# Editing a minibinder against a DnaA C-terminal domain protein

The target is a Planctomycetota protein containing the C-terminal domain of DnaA, the initiator of bacterial chromosome replication.

Target sequence: MIPIEKVIKGCCKYYGKKEEELLRKGKGKRERQAAIYVSKIMSNAKNTEIGRYFGIQGSTVSEALKRVETRIKREGKFRKEIEVLKKTIRY

The starting binder, 85 residues long: SLEVMLEILREIRDLIHRGVAPLFWAIFDGDYPALMAGLERLAARAAASDPERARRARRIIRRLERERRRDPGAFDELRRRLRAD

Computed backbone of the complex, before any changes:
Amino acid sequence: MIPIEKVIKGCCKYYGKKEEELLRKGKGKRERQAAIYVSKIMSNAKNTEIGRYFGIQGSTVSEALKRVETRIKREGKFRKEIEVLKKTIRY
Amino acid sequence: SLEVMLEILREIRDLIHRGVAPLFWAIFDGDYPALMAGLERLAARAAASDPERARRARRIIRRLERERRRDPGAFDELRRRLRAD
Repeated sequence: MIPIEKVIKGCCKYYGKKEEELLRKGKGKRERQAAIYVSKIMSNAKNTEIGRYFGIQGSTVSEALKRVETRIKREGKFRKEIEVLKKTIRY
Repeated sequence: SLEVMLEILREIRDLIHRGVAPLFWAIFDGDYPALMAGLERLAARAAASDPERARRARRIIRRLERERRRDPGAFDELRRRLRAD
């Protein structure tokens, strides 16, 4: 498992955003959804810890994860983006 | 070799502070021309304002060209490695 700090830094490098831009509260941003998701699947962080980074509650993280999982099932392009993002973080 | 390609991948990742997605997409898709075009565009944009980054990008381009000549299958090996994980 990768420390959540490294996962977040990798997302910033992937999307070309500063941490404050990526972690800023806001609904529906593709990059933020992807970052929350990979934080959960690639790190040992609990939803409440993830929420502290993204400025939201743990229950809101849980809701966001469900929406991302649905999007991955419906959008092949988004699913591929997640796969490439994971490789960017891991390598 | 795969090991040389992995070193080059890390150099590409280290070269860019922000916005590596297009280069990694190109590698993941096995699109060598897109990867090279992306690196050349980065070198061109950096030439005046950040000449050290431009030099590093051009060095990476030369390493990729050399490895492609020495081991034509290495890029496809990297692609397969990334997709297998």

The site joins the target's K13 to G16 stretch with its last helix, bearing K80, E81, V84, K87 and T88, and the terminal Y91. The binder meets it mainly through helices 1, 2 and 5. All structures and outcomes here come from computation, not measurement.

Edits always name binder residues. Each candidate is built from the current lead and compared with it, beginning with the starting binder.

## L6A + L82M

Both leucines rest against the target's Y91, and L82 also makes a backbone hydrogen bond to target K87. What does L6A + L82M do to predicted binding?

Nothing notable, so the lead stays. A6 loses its contact, and the binder's D85 loses its hydrogen bond to Y91. M82 keeps the leucine's interactions and adds packing against K87, which may offset those losses.

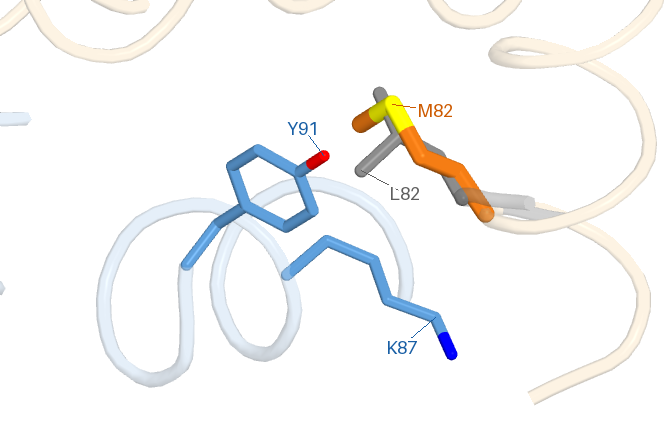
L82M beside target K87 and Y91, with the old side chain gray, the new one orange and target residues blue. In every panel, a dashed line is a polar contact in that particular model; the text counts only contacts that most of the models share.

## R13P + D29E + L82F

R13 hydrogen-bonds to the target's K13 and Y91, D29 forms a salt bridge with target K80, and L82 meets K87 and Y91. Which direction does predicted binding move with these edits?

Downward, and they are dropped. The binder has no reliable modelled position. Proline may disturb helix 1 while removing arginine's hydrogen-bonding side chain, though the other edits could contribute.

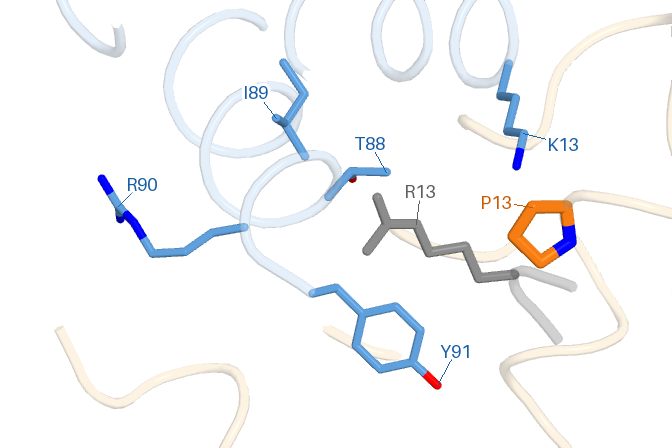
R13P near target K13, T88 and Y91.

## I16E + E77A

I16, in a loop, makes a backbone hydrogen bond to the target's K13. E77, in helix 5, has no lasting target contact. Does I16E + E77A do anything to binding at all?

Yes, it greatly strengthens predicted binding, and this candidate becomes the current lead. E16 lies against K13, and A77 stays clear of the target. The binder's D14 gains a salt bridge to K13, and its F24 reaches target Y14. Binder R13 trades its backbone bond to K13 for packing and stops leaning on Y91, while R18 loosens from target G16.

Negative charge near the lysine plausibly helps the interface settle differently, but neither edit is tested alone.

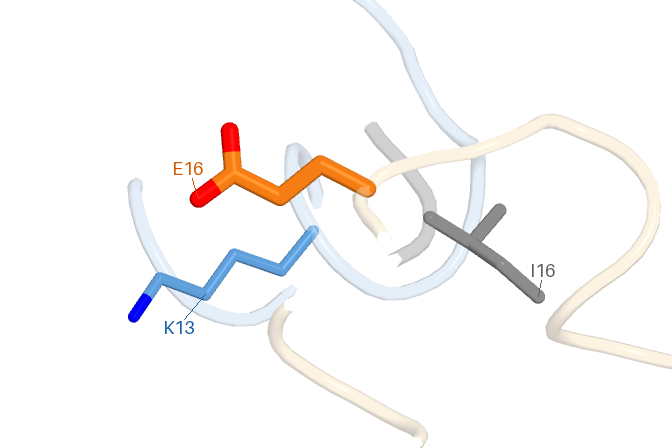
I16E beside target K13, with the old binder laid onto the new pose.

## E16G + F28H

E16 leans on the target's K13, while F28 covers target E83 and V84. After E16G + F28H, does the binder bind more or less avidly?

Far less avidly, the prediction says, so both edits are discarded. G16 loses the contact and H28 keeps only V84. New contacts with target K87, T88 and Y91 do not compensate. Glycine probably loosens the loop, and polar histidine may cover the valine less well.

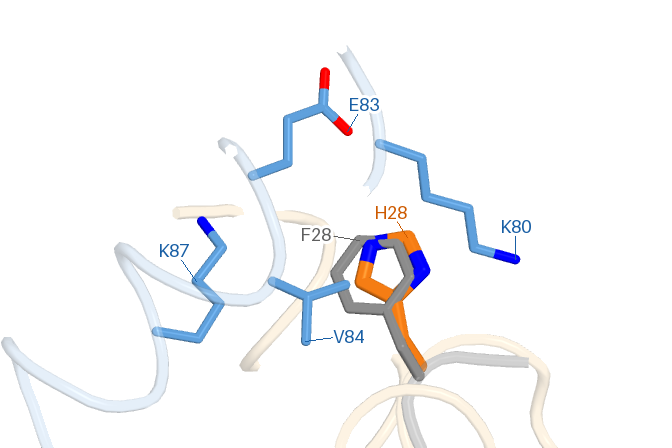
F28H near target E83 and V84.

## F24Y + D29E

F24 spans the target's Y14 and T88, and D29 pairs with target K80. Does F24Y + D29E reduce how well the binder holds on?

Yes, the predicted hold is greatly reduced, and the lead stands. Y24 keeps T88 but loses Y14, and E29 only grazes K80. Although these edits look conservative, an added hydroxyl and a longer acid may each upset a close fit.

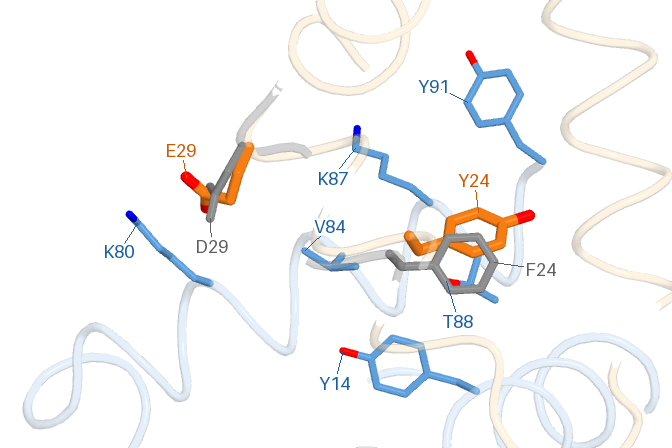
F24Y and D29E near target Y14, K80 and T88.

## L9F + A21Y

L9 just brushes the target's Y91, and A21 sits against target Y14. With L9F + A21Y, does the binder become less sticky?

Yes, much less sticky in the prediction, so the pair is set aside. No dependable complex emerges. Either new ring might fit poorly, and this candidate cannot tell us which.

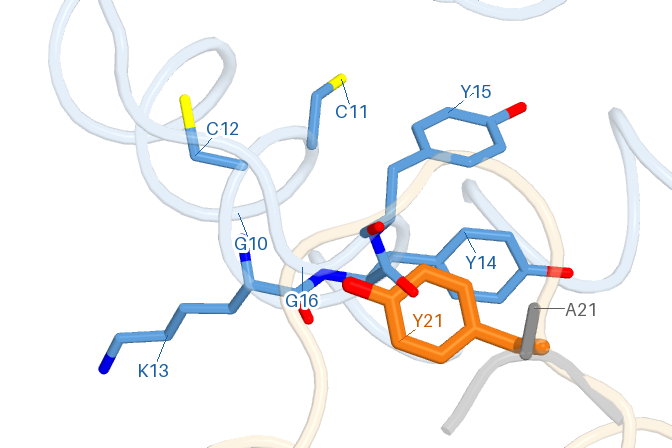
A21Y near target K13, Y14 and Y15, with the variant laid onto the earlier design's pose.

## F24I + D29S

F24 lies between the target's Y14 and T88, and D29 supplies the salt bridge to K80. What does F24I + D29S do to binding?

It sharply weakens predicted binding and is not kept. The binder's placement is uncertain, but isoleucine lacks the flat ring and serine lacks the charge. Together with F24Y + D29E, this suggests that at least one of these positions is exacting.

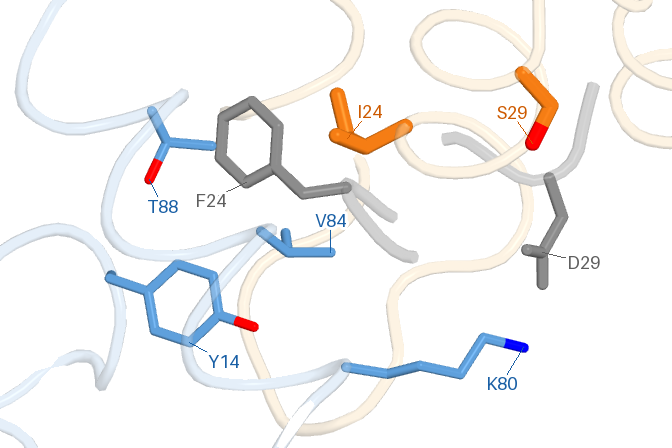
F24I and D29S near target Y14, K80, V84 and T88.

## L6Y + H17W + R81I

L6 and R81 touch the target's Y91, while H17 skims target K13 through G16. Which way does predicted binding move with these edits?

Steeply downward, leaving the lead in place. Y6 and I81 still meet Y91, with I81 adding a backbone hydrogen bond, but W17 finds no stable partner. Despite gains elsewhere, binder F24 leaves target Y14, and binder R13 loses K13 and T88. That shift may be the cost.

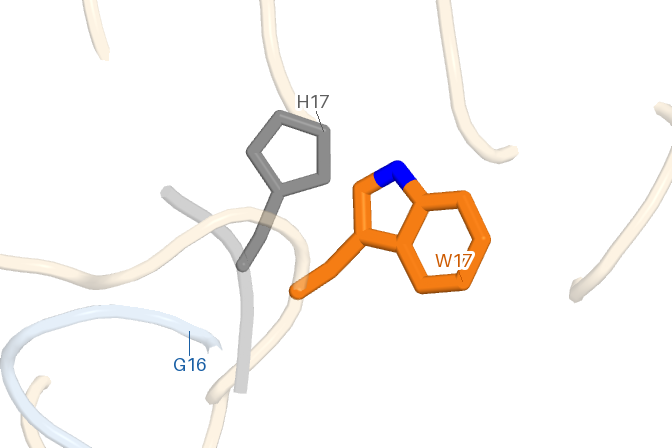
H17W beside target G16.

## A21T + R81D

A21 contacts the target's Y14, and R81 rests on target Y91. Does A21T + R81D do anything to binding?

Yes, it greatly weakens predicted binding and is rejected. No trustworthy pose remains to inspect. Branched threonine is often awkward in a helix, and short, charged aspartate would cover a tyrosine poorly, so either could be responsible.

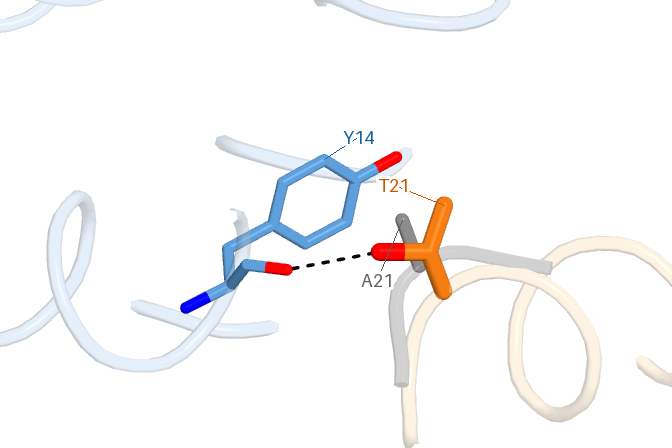
A21T beside target Y14.

## L6F + F24Y

L6 meets the target's Y91, and F24 bridges target Y14 and T88. After L6F + F24Y, does the binder bind more or less avidly?

Much less avidly, by prediction, and the lead is unchanged. The complex cannot be placed with confidence. F24Y has now appeared in two poor candidates, which casts suspicion on its hydroxyl without clearing L6F.

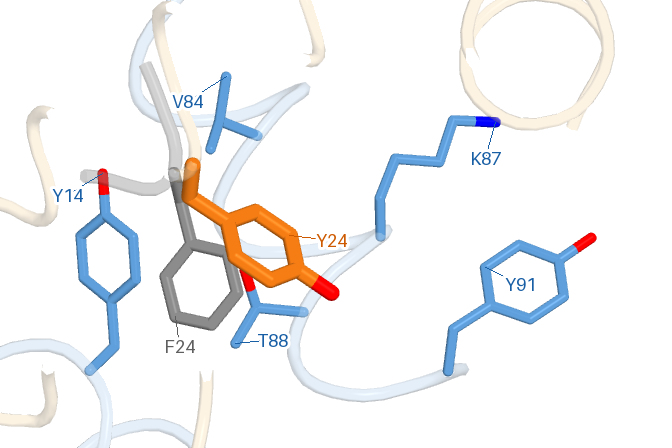
F24Y near target Y14, V84 and T88.

## H17Y + R83Y

H17 lightly touches the target's K13 to G16 stretch, and R83 brushes target K87. Does H17Y + R83Y reduce the binder's hold?

Yes, the modelled hold falls a long way, so neither edit stays. Neither tyrosine engages the target steadily. The binder's V20 and A21 gain backbone hydrogen bonds to target Y14, but F24 loses that residue. As in the H17W candidate, a larger ring at 17 may shift the binder.

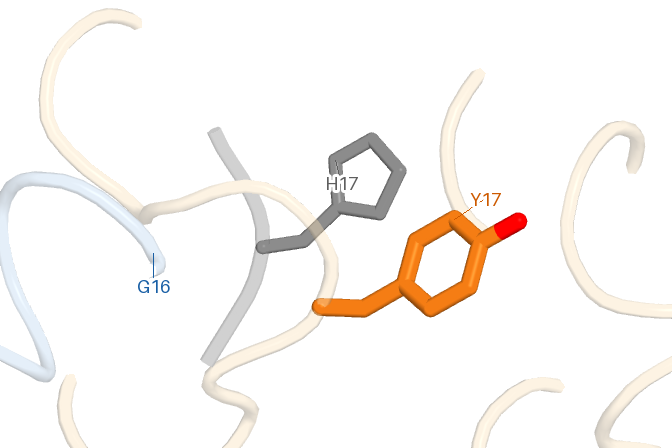
H17Y beside target G16.

## A21L + A84Q

A21 lies against the target's Y14, while A84 is only faintly in touch with target K87. Does A21L + A84Q make the binder less sticky?

Yes, it is predicted to be far less sticky, and the candidate is dropped. With no reliable pose, contacts cannot explain why. Position 21 is a recurring suspect, though it has always changed in company.

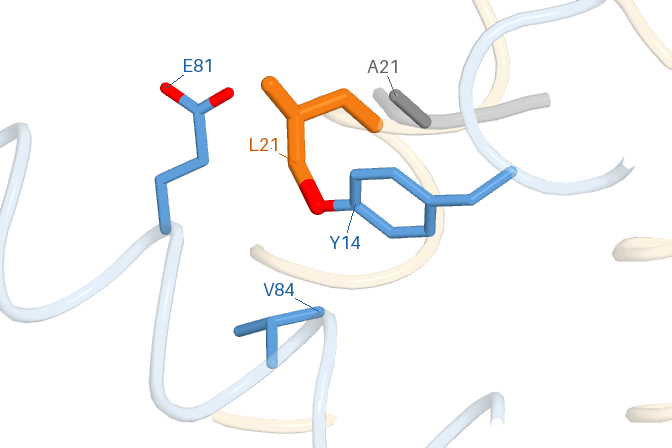
A21L near target Y14, E81 and V84.

## L9F + R18P

L9 makes slight contact with the target's Y91, as R18 does with target Y15 and G16. What does L9F + R18P do to binding?

It strengthens predicted binding, giving a new lead. F9 spreads across target K87, T88 and Y91, P18 settles against G16, and binder V20 gains target Y14.

The ring probably fills space that leucine leaves open, while proline often suits the start of a helix, here helix 2. The poor showing of L9F + A21Y now points toward A21Y.

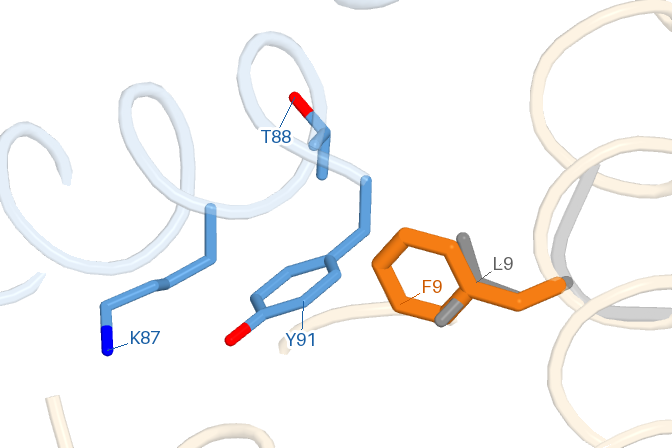
L9F beside target K87, T88 and Y91.

## P18I + A21L + D85Y

P18 sits on the target's G16, A21 touches target Y14, and D85 hydrogen-bonds to Y91. Which direction does predicted binding take with these edits?

It falls sharply, and the lead stays. The binder has no convincing placement. A21L again accompanies a large loss, but removing the proline or the terminal acidic side chain could also matter.

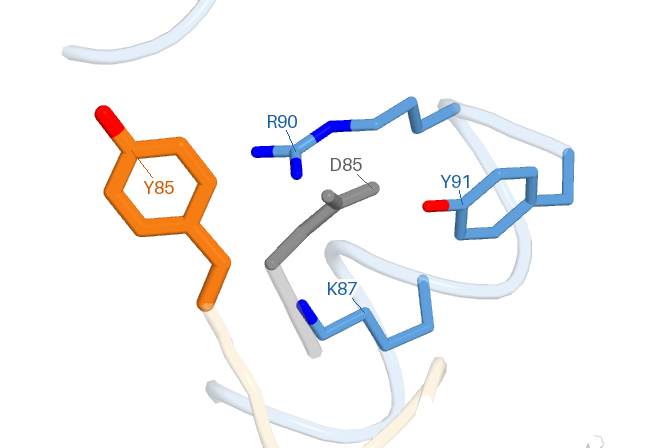
D85Y near target K87, R90 and Y91.

## D14N + A21R + R81M

D14 forms a salt bridge with the target's K13, A21 meets target Y14, and R81 lies on Y91. Do these edits do anything to binding?

Yes, they strengthen predicted binding, and all are carried forward. N14 holds K13 by a hydrogen bond, and M81 keeps Y91. R21 lies along target Y14 and Y15 and forms a salt bridge with target E81, despite the like charge of target R30 nearby. Binder F28 gains target E83, while W25 loses V84.

Size alone therefore cannot explain the earlier results at 21. Arginine's flexible stem and charged tip may provide what tyrosine, threonine and leucine cannot, although the credit belongs to the edits together.

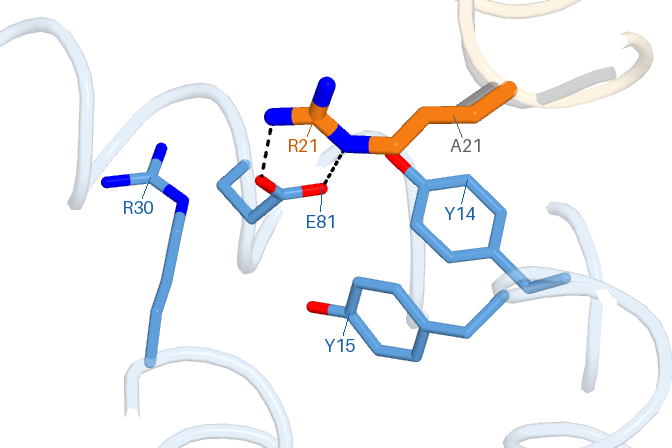
A21R among target Y14, Y15, R30 and E81.

## L6F + W25Y

L6 touches the target's Y91. W25 hydrogen-bonds to target Y14 and lies against K77, K80 and E81. After L6F + W25Y, does the binder bind more or less avidly?

Less avidly, according to the prediction, so the lead stands. F6 keeps Y91. Y25 touches K80 and V84 and hydrogen-bonds to E81, but gives up Y14 and K77. The binder's R10 and M81 also lose Y91, and P18 loses G16. Tryptophan's broader ring and its NH probably link the two parts of the site better.

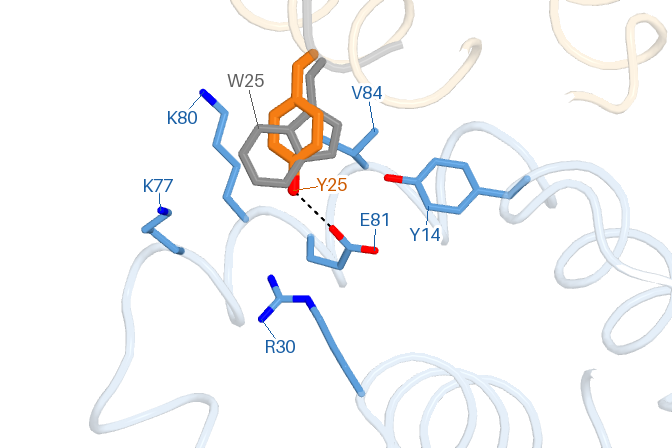
W25Y near target Y14, K80, E81 and V84.

## L6F + H17K + R21G

L6 rests on the target's Y91, H17 grazes target K13 and G16, and R21 engages Y14, Y15 and E81. Do these edits reduce the binder's hold?

Yes, the predicted hold is much reduced, and they are discarded. No reliable pose is found. Glycine removes the side chain behind R21's packing and salt bridge, and K17 may repel the target's K13, but their effects cannot be separated from L6F.

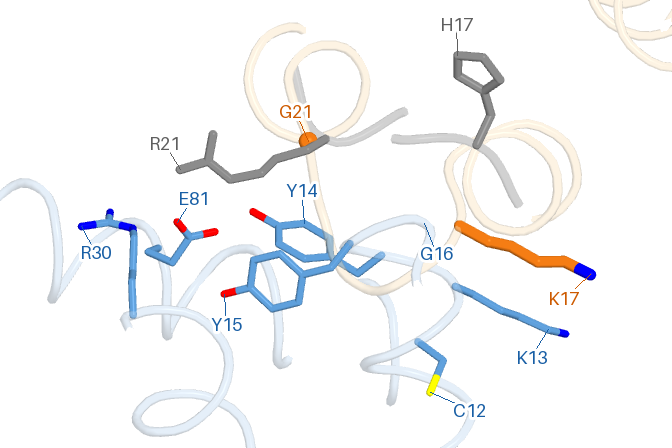
R21G and H17K near target K13, Y14, Y15 and E81, with the variant laid onto the earlier design's pose.

## What this target wants

The best design is the lead produced by D14N + A21R + R81M, which also carries L9F, I16E, R18P and E77A. Its interface is modelled with confidence, and its predicted binding is far better than the starting binder's.

Final sequence: SLEVMLEIFREIRNLEHPGVRPLFWAIFDGDYPALMAGLERLAARAAASDPERARRARRIIRRLERERRRDPGAFDALRRMLRAD

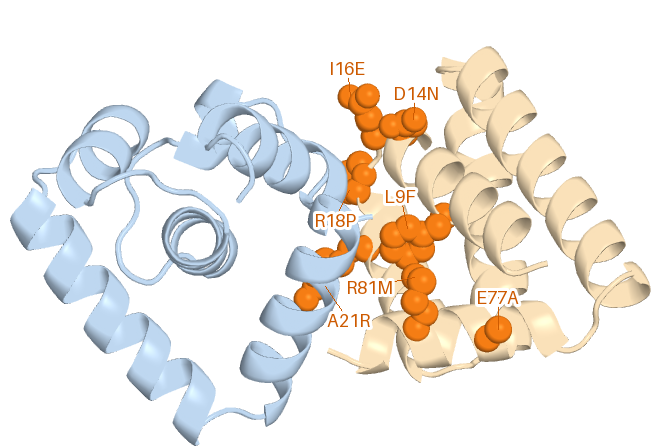
The final complex, with the target pale blue, the binder pale orange and side chains that differ from the start as orange spheres.

Along helix 2, the predictions favor aromatic side chains: F24 across the target's Y14 and T88, W25 linking Y14 to the last helix, and F28 over E83 and V84. Beside them, they favor a long, positive R21 reaching target E81, a short, acidic D29 for target K80, and a compact P18 against G16.

Around the target's Y91, they favor nonpolar cover from L6, F9, M81 and L82, with R10 and R13 hydrogen-bonding to its backbone. Target K13 is met by the polar N14 and acidic E16, and target K87 by the acidic D85.

The predictions argue against proline at binder position 13, glycine at 16 or 21, larger rings at 6 or 17, tyrosine, threonine or leucine at 21, and replacing F24, W25, F28 or D29. Because every candidate combines edits, these preferences for individual positions remain inferences.